The starting design is a 90-residue minibinder that lies against a helical surface of actin-related protein 2/3 complex subunit 5 from Zoopagales.

Target sequence: MAFRKLDVDSIEEGAFAESDFLPPGVVPAYTPAEAQSIADACSGEVRSLVQRGNYSAALTRALESPIYGNGLDEAKATAAKTVLDVLFSTKVADVPKIIEALNTEQRELLMKYIYRGFAHPENVNCSVLLTWHEKLTEVAGQGSIVRVITDRRTV

Starting binder: SDSDYEKLLKTLEQFQQALQSLPPDEQYFFEELYEFFKKMVKHYAEKLAKNEDPEENEKEASKIMTAFTHILSAFRSLDPKNKEKEKLLQ

Predicted complex (target, then binder):
């Protein structure tokens, strides 16, 4: 569960005062334009690393700047596509090595993006995502799944 | 392939039952995962109806079942009577 949707009508009925009405871990840190600029810069850098065949560095860079917060759907979509494109470009044989190079925080963030991909299976290579999910779970363990699905910050 | 679809539907029912066994305030956190798996099963049904690559469809069903198994195991670890849940919530 990298994703938790609030009822938009319910949110709009509540008086929005800044962070007082946001769940913990969902902070309006960026304007939409700022978030989009961060996501676009990341996408360009990651694409360059992929073109040079450096998939481990590409995934590490893709995971450096997660976009959290409400109202940032376009930037979140850009960031998610950046991560997923690395996964789809990576040879299956290299997947375990790349996961071992990630730290715990990066592995849990990656799992959030995998679950986001499952939410829209028509737009992704499901076989590749399922392979990454399997290999990532073998390394990160069941506890990481529980932490990811209970984390209120959504990508 | 029809048999794989029936297995996926049965697993989805087991997922819903596991979700209902959680306290109501915890059910909220896992409802989105149930929606993900419903979408995955629907996506598989659409590929099965097209029947363009039966061997690929069978492999996809197996991988979906594996993902279900891992997530069901995570749900069971959240059972209040399970010591692992207490560790993870701290």
């Amino acid at each position: 569960m990298a994703f938790r949707k609030l009822d938009v009508d319910s949110i709009e009925e509540g008086a929005f005062a800044e962070s007082d009405f946001l769940p913990p871990g969902v902070v309006p840190a960026y304007t939409p334009a700022e978030a989009q600029s961060i996501a676009d810069a990341c996408s360009g850098e990651v694409r360059s690393l992929v073109q040079r065949g450096n998939y481990s560095a590409a995934l590490t860079r893709a995971l450096e700047s997660p976009i959290y917060g409400n109202g940032l759907d376009e930037a979140k979509a850009t960031a998610a596509k950046t991560v997923l494109d690395v996964l789809f470009s990576t040879k299956v044989a290299d997947v375990p090595k790349i996961i071992e190079a990630l730290n715990t925080e990066q592995r849990e963030l990656l799992m959030k993006y995998i679950y986001r991909g499952f939410a829209h299976p028509e737009n992704v290579n499901c076989s590749v995502l399922l392979t990454w999910h399997e290999k990532l779970t073998e390394v990160a363990g069941q506890g990481s799944i529980v932490r990811v699905i209970t984390d209120r910050r959504t990508v | 392939s029809d048999s794989d679809y029936e297995k996926l539907l049965k697993t989805l029912e087991q997922f819903q039952q596991a979700l209902q066994s959680l306290p109501p305030d915890e059910q909220y956190f896992f409802e989105e995962l149930y929606e993900f798996f419903k979408k995955m099963v629907k996506h598989y049904a659409e590929k099965l109806a097209k029947n363009e690559d039966p061997e690929e469809n069978e492999k996809e069903a197996s991988k979906i079942m594996t993902a279900f198994t891992h997530i069901l195991s995570a749900f069971r670890s959240l059972d209040p009577k399970n010591k692992e849940k207490e560790k993870l919530l701290q």

Every structure and outcome here is computed, and none has been confirmed by experiment.

On the binder's second helix, F30 and L33 meet target I149, F36 covers target Y115 and A119, and M40 rests against target F118. Binder K39 and H43 lie beside target P121, with K39 hydrogen-bonding to the backbone of A119. On the third helix, K63 hydrogen-bonds to target S127 and T131, while H70, I71, A74 and L78 meet target T137, Y115, I145 and V146, respectively. Each step modifies the incumbent, the best design so far.

## Step 1: positions 30 and 77

Replacing F with W at position 30 and S with D at position 77 is predicted to weaken binding greatly. F30 lies against target I149, and S77 grazes target V146. Tryptophan needs more room, and aspartate brings charge near a nonpolar side chain. Either could be costly, but the variant has no reliable placement on the target to inspect.

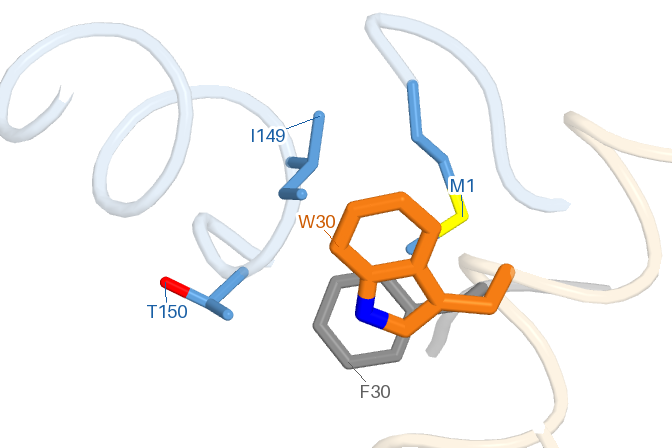
F to W at position 30, overlaid on the earlier pose near target I149 and T150, with the old side chain gray, the new one orange and target residues blue. The close-ups each come from a single predicted structure, whose polar contacts are dashed; the discussion ignores those that don't recur across predictions.

## Step 2: positions 36, 67 and 74

With F to L at position 36, A to V at 67 and A to N at 74, estimated affinity falls far below the incumbent's. The variant's pose is uncertain. Leucine removes a ring from target Y115 and A119, valine adds bulk near target L130 and H133, and asparagine puts a polar amide where alanine meets target I145. Their effects cannot be separated.

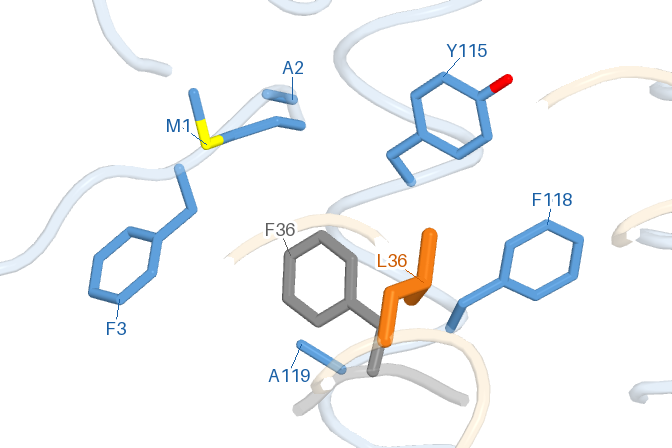
F to L at position 36, superimposed on the earlier pose near target Y115, F118 and A119.

## Step 3: positions 40 and 88

For M to I at position 40 and L to F at 88, the computed verdict is strongly unfavorable. M40 contacts target F118, and L88, on the fourth helix, contacts target G143 and V146. Both replacements stay hydrophobic, so shape is a plausible problem, though no dependable pose emerges to confirm it.

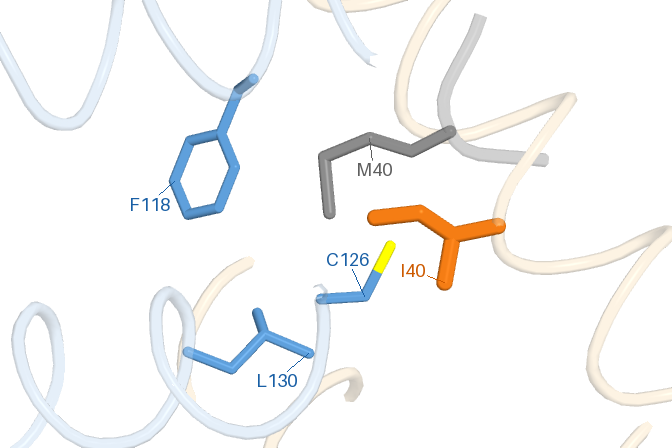
M to I at position 40, with target F118, C126 and L130.

## Step 4: positions 63 and 74

The variant with K to I at position 63 and A to V at 74 is predicted to bind worse. Isoleucine cannot make lysine's hydrogen bonds to target S127 and T131, and valine may crowd target I145. Both explanations are tentative because the binder's placement is unresolved.

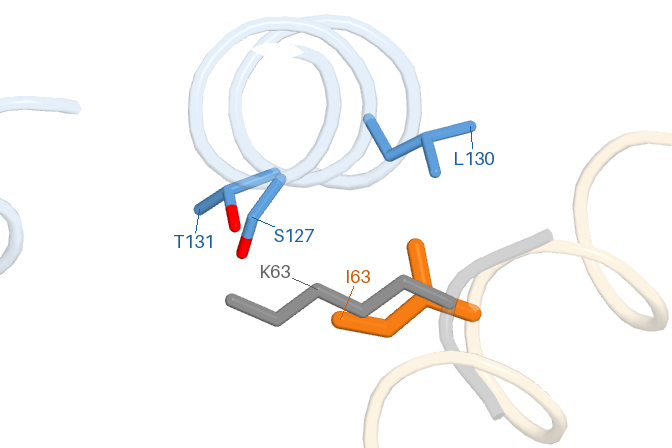
K to I at position 63, with target S127, L130 and T131.

## Step 5: positions 30 and 40

Changing F to V at position 30 and M to I at 40 weakens predicted binding. No trustworthy pose results. Valine may fall short of target I149, and isoleucine, which branches near the backbone, may fit target F118 less easily than flexible methionine. The starting design remains the incumbent.

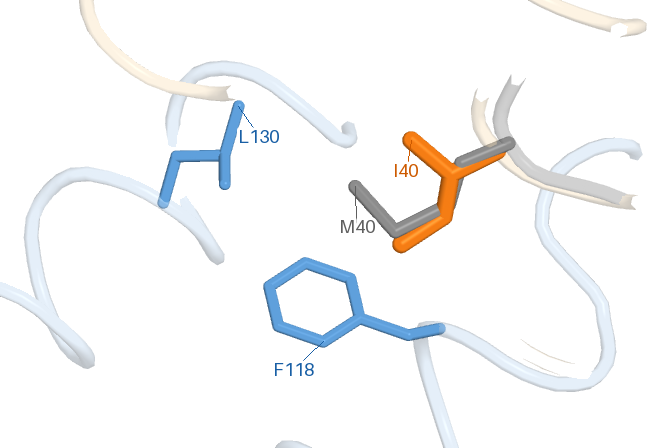
M to I at position 40, beside target F118 and L130.

## Step 6: positions 36, 60 and 73

With F to L at position 36, E to L at 60 and S to K at 73, estimated affinity is far higher than the incumbent's. All three replacements carry forward.

L36 keeps the contacts with target Y115 and A119, so a ring is unnecessary here. L60, like the glutamate before it, only brushes the target around C126 and L130, but it removes a charge beside these nonpolar residues. K73 lies against target Q142, which serine hardly reached. Binder F29 also gains target T150, and M40 gains target P121 and L130. The gain may come from closer seating overall, and no single replacement can claim it.

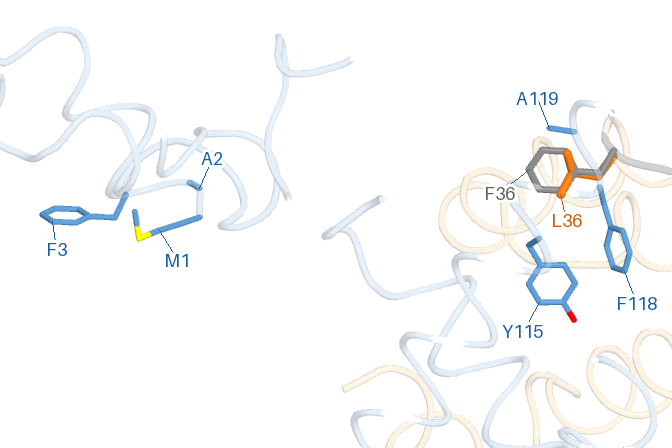
F to L at position 36, with target Y115, F118 and A119.

## Step 7: positions 20, 40 and 77

For Q to K at position 20, M to L at 40 and S to E at 77, the computed verdict is favorable. This variant becomes the incumbent.

Position 20, on the first helix, has no lasting target contact before or after. L40 keeps target F118 but gives up methionine's contacts with P121, C126 and L130. The light touch at position 77 moves from target V146 to Q142 and G143. Binder I71 and A74 lose target Y115 and I145, respectively. These contacts do not explain the improvement.

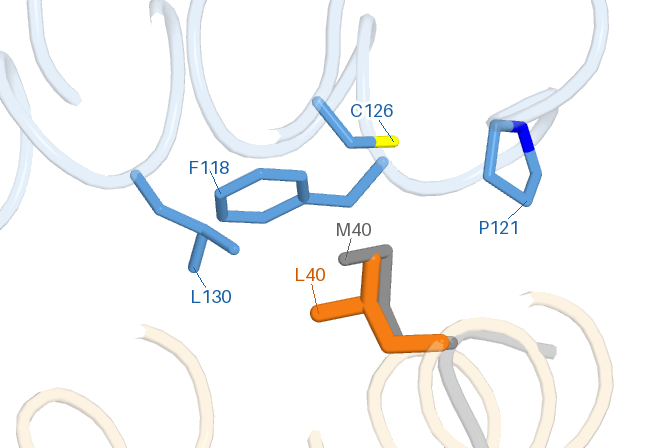
M to L at position 40, with target F118, P121, C126 and L130.

## Step 8: positions 30, 40 and 67

The variant with F to W at position 30, L to Y at 40 and A to L at 67 is expected to bind far worse. All three side chains grow, facing target V146 and I149, F118, and L130 and H133, respectively. Crowding is a reasonable guess, but there is no credible pose in which to locate it.

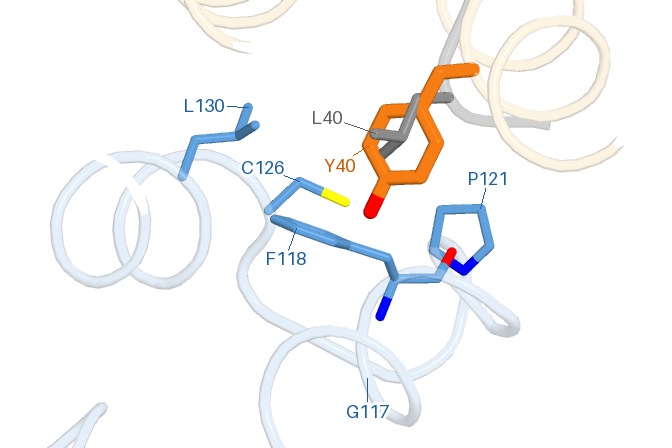
L to Y at position 40, with target F118, P121, C126 and L130.

## Step 9: positions 29 and 78

Replacing F with Q at position 29 and L with I at 78 leaves predicted binding about the same. Q29 keeps target T150 but loses I149, while I78 meets target V146 as leucine did. The ring at 29 therefore appears dispensable. The incumbent stays.

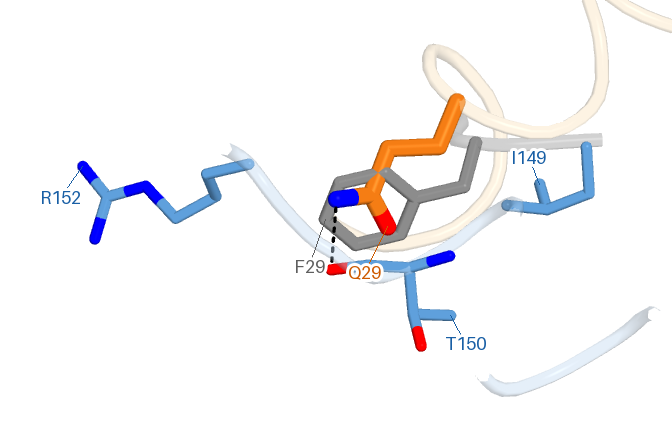
F to Q at position 29, with target I149, T150 and R152.

## Step 10: positions 40 and 63

With L to F at position 40 and K to W at 63, estimated affinity is far lower than the incumbent's. The model cannot place this variant with confidence. Phenylalanine adds bulk at target F118, and tryptophan is unlikely to reproduce lysine's hydrogen bonds to target S127 and T131. As in step 4, losing K63 accompanies a decline, but again alongside another replacement.

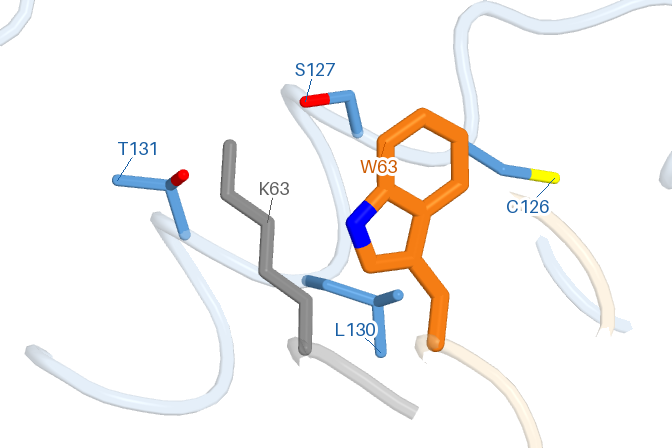
K to W at position 63, with target C126, S127, L130 and T131.

## Step 11: positions 40 and 70

For L to W at position 40 and H to L at 70, the computed verdict is strongly unfavorable. W40 still meets target F118. L70 contacts target H133, E134 and T137 but loses histidine's hydrogen bond to Q142.

Binder I71, A74 and F75 gain target Y115, I145 and I149, respectively, while binder F30 loses I149 and L33 loses Y115. The third helix thus gains contact as the second loses it, perhaps because the large ring at 40 changes how the helices sit. New contacts need not mean a better interface.

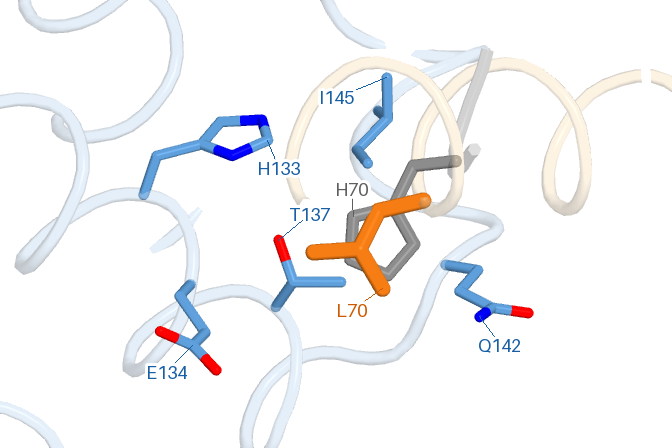
H to L at position 70, with the old binder overlaid on the new pose near target H133, T137 and Q142.

## Step 12: positions 36 and 40

The variant with L to M at position 36 and L to N at 40 is predicted to bind much worse. Its pose is undetermined. Methionine preserves nonpolar character beside target Y115 and A119. Asparagine is the likelier problem, since burying an amide against target F118 would cost it hydrogen bonds to water.

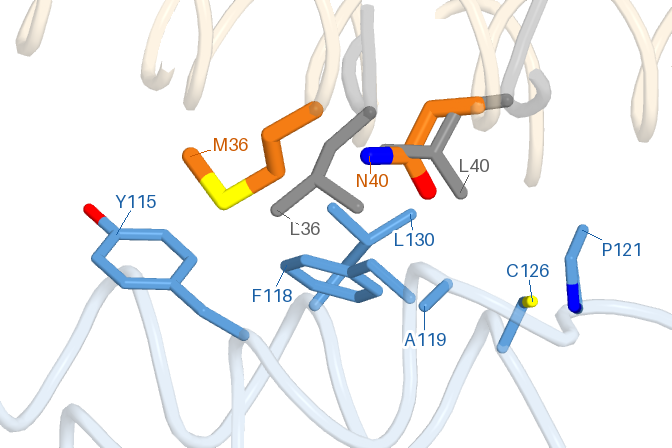
L to M at position 36 and L to N at 40, superimposed on the earlier pose near target Y115, F118 and A119.

## Step 13: positions 39, 40 and 60

Changing K to R at position 39, L to F at 40 and L to I at 60 sharply weakens predicted binding. Arginine could in principle keep the hydrogen bond to target A119, and position 60 only skims target C126, S127 and L130. Suspicion falls on F40 beside target F118, shared with step 10, though neither variant isolates it or yields a reliable pose.

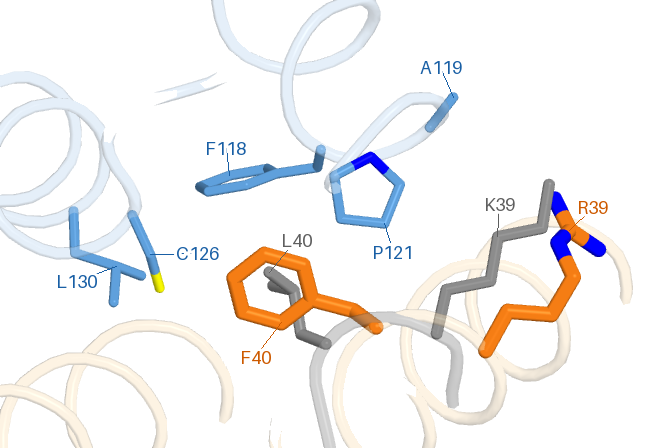
L to F at position 40 and K to R at 39, with target F118, A119 and P121.

## Step 14: positions 33, 36 and 78

With L to F at position 33, L to W at 36 and L to I at 78, estimated affinity is lower than the incumbent's. F33 retains target Y115 and I149, W36 adds target F118 to Y115 and A119, and I78 retains target V146. The binder shifts, and its I71, A74 and E77 pick up contacts. Because I78 was tolerated in step 9, the larger rings are the likelier cause, possibly forcing a less comfortable fit.

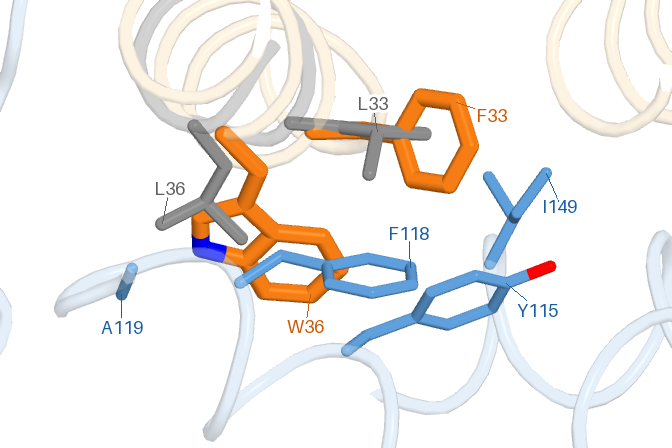
L to W at position 36 and L to F at 33, with the old binder overlaid on the new pose near target Y115, F118, A119 and I149.

## Step 15: positions 29, 30 and 43

For F to T at position 29, F to V at 30 and H to I at 43, the computed verdict is strongly unfavorable. Two rings leave the target patch of V146, I149 and T150, and a third leaves target P121 and C126. The smaller, branched replacements may cover these surfaces poorly, but the pose is too uncertain to tell.

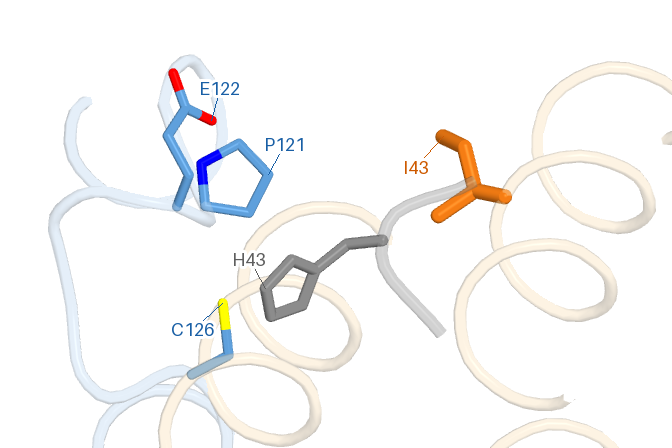
H to I at position 43, laid onto the earlier pose near target P121, E122 and C126.

## Step 16: positions 30 and 68

The variant with F to W at position 30 and F to L at 68 is predicted to bind better. It becomes the incumbent.

W30 keeps target V146 and I149 and offers them a broader nonpolar face. Position 68 has no persistent target contact with either side chain, so any effect is probably indirect. Binder F37 gains target F118, while I71 loses target I145. W30 also appeared in the unfavorable steps 1 and 8, so either its companions caused those losses or it needs this setting, perhaps including the smaller L68.

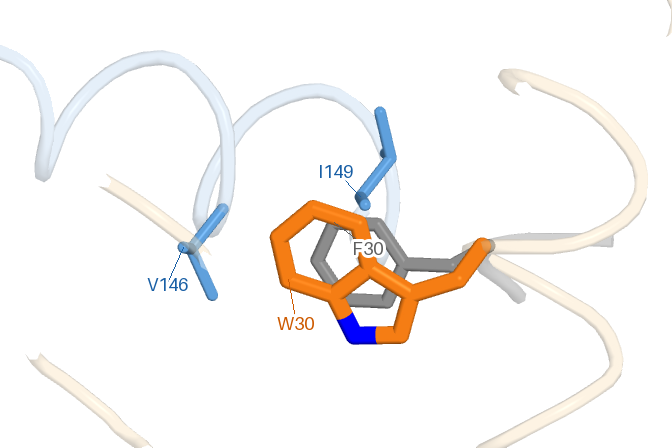
F to W at position 30, with target V146 and I149.

## Step 17: positions 18, 28 and 29

Replacing A with M at position 18, Y with E at 28 and F with D at 29 leaves predicted binding essentially unchanged. Positions 18 and 28 make no sustained target contact before or after. D29 still meets target I149 and T150, while binder H43 loses target C126. As in step 9, position 29 accepts a polar residue. The incumbent stays.

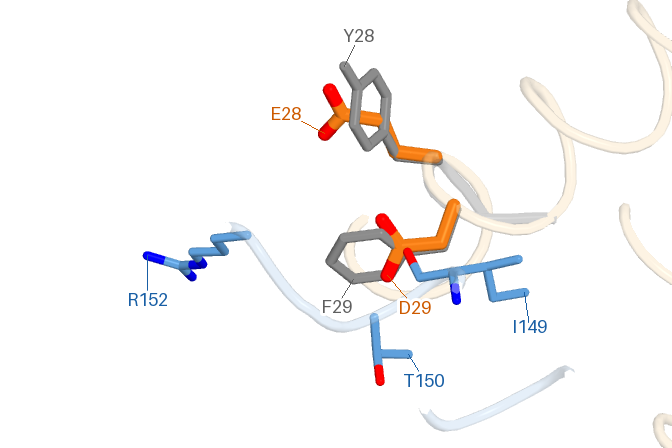
F to D at position 29 and Y to E at 28, with target I149, T150 and R152.

## The resulting design

The best design comes from step 16 and combines K20, W30, L36, L40, L60, L68, K73 and E77. Its interface is modelled with confidence, and its predicted binding is far stronger than the starting design's.

Final binder: SDSDYEKLLKTLEQFQQALKSLPPDEQYFWEELYELFKKLVKHYAEKLAKNEDPEENEKLASKIMTALTHILKAFRELDPKNKEKEKLLQ

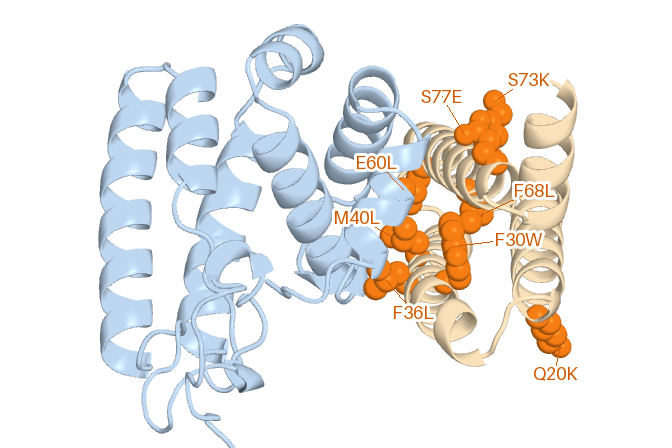
The final complex, with the target pale blue, the binder pale orange and side chains that differ from the start as orange spheres.

## What this target wants

The predictions favor a hydrophobic second helix with well-matched side chain sizes. Binder L33 and L36 cover target Y115 and A119, F37 and L40 meet target F118, and an aromatic residue at 30 covers target V146 and I149. Position 40 looks especially selective: leucine and methionine are accommodated, whereas every variant with isoleucine, asparagine or an aromatic there fares worse. On the third helix, the favored designs keep small alanines at 67 and 74 and an aliphatic residue at 78, against target V146.

Around this core, they keep polar side chains: K39 hydrogen-bonding to the backbone of target A119, K63 to target S127 and T131, H43 beside target P121, and H70 beside target T137. L60 and K73 arrive with L36 in the largest predicted gain. Position 29 tolerates polar or charged residues.

The predictions argue against enlarging 33 and 36 together, adding bulk at 67 or 74, shrinking 30 to valine, or giving up K63. Since replacements always come in combination, each of these single-position preferences remains an inference.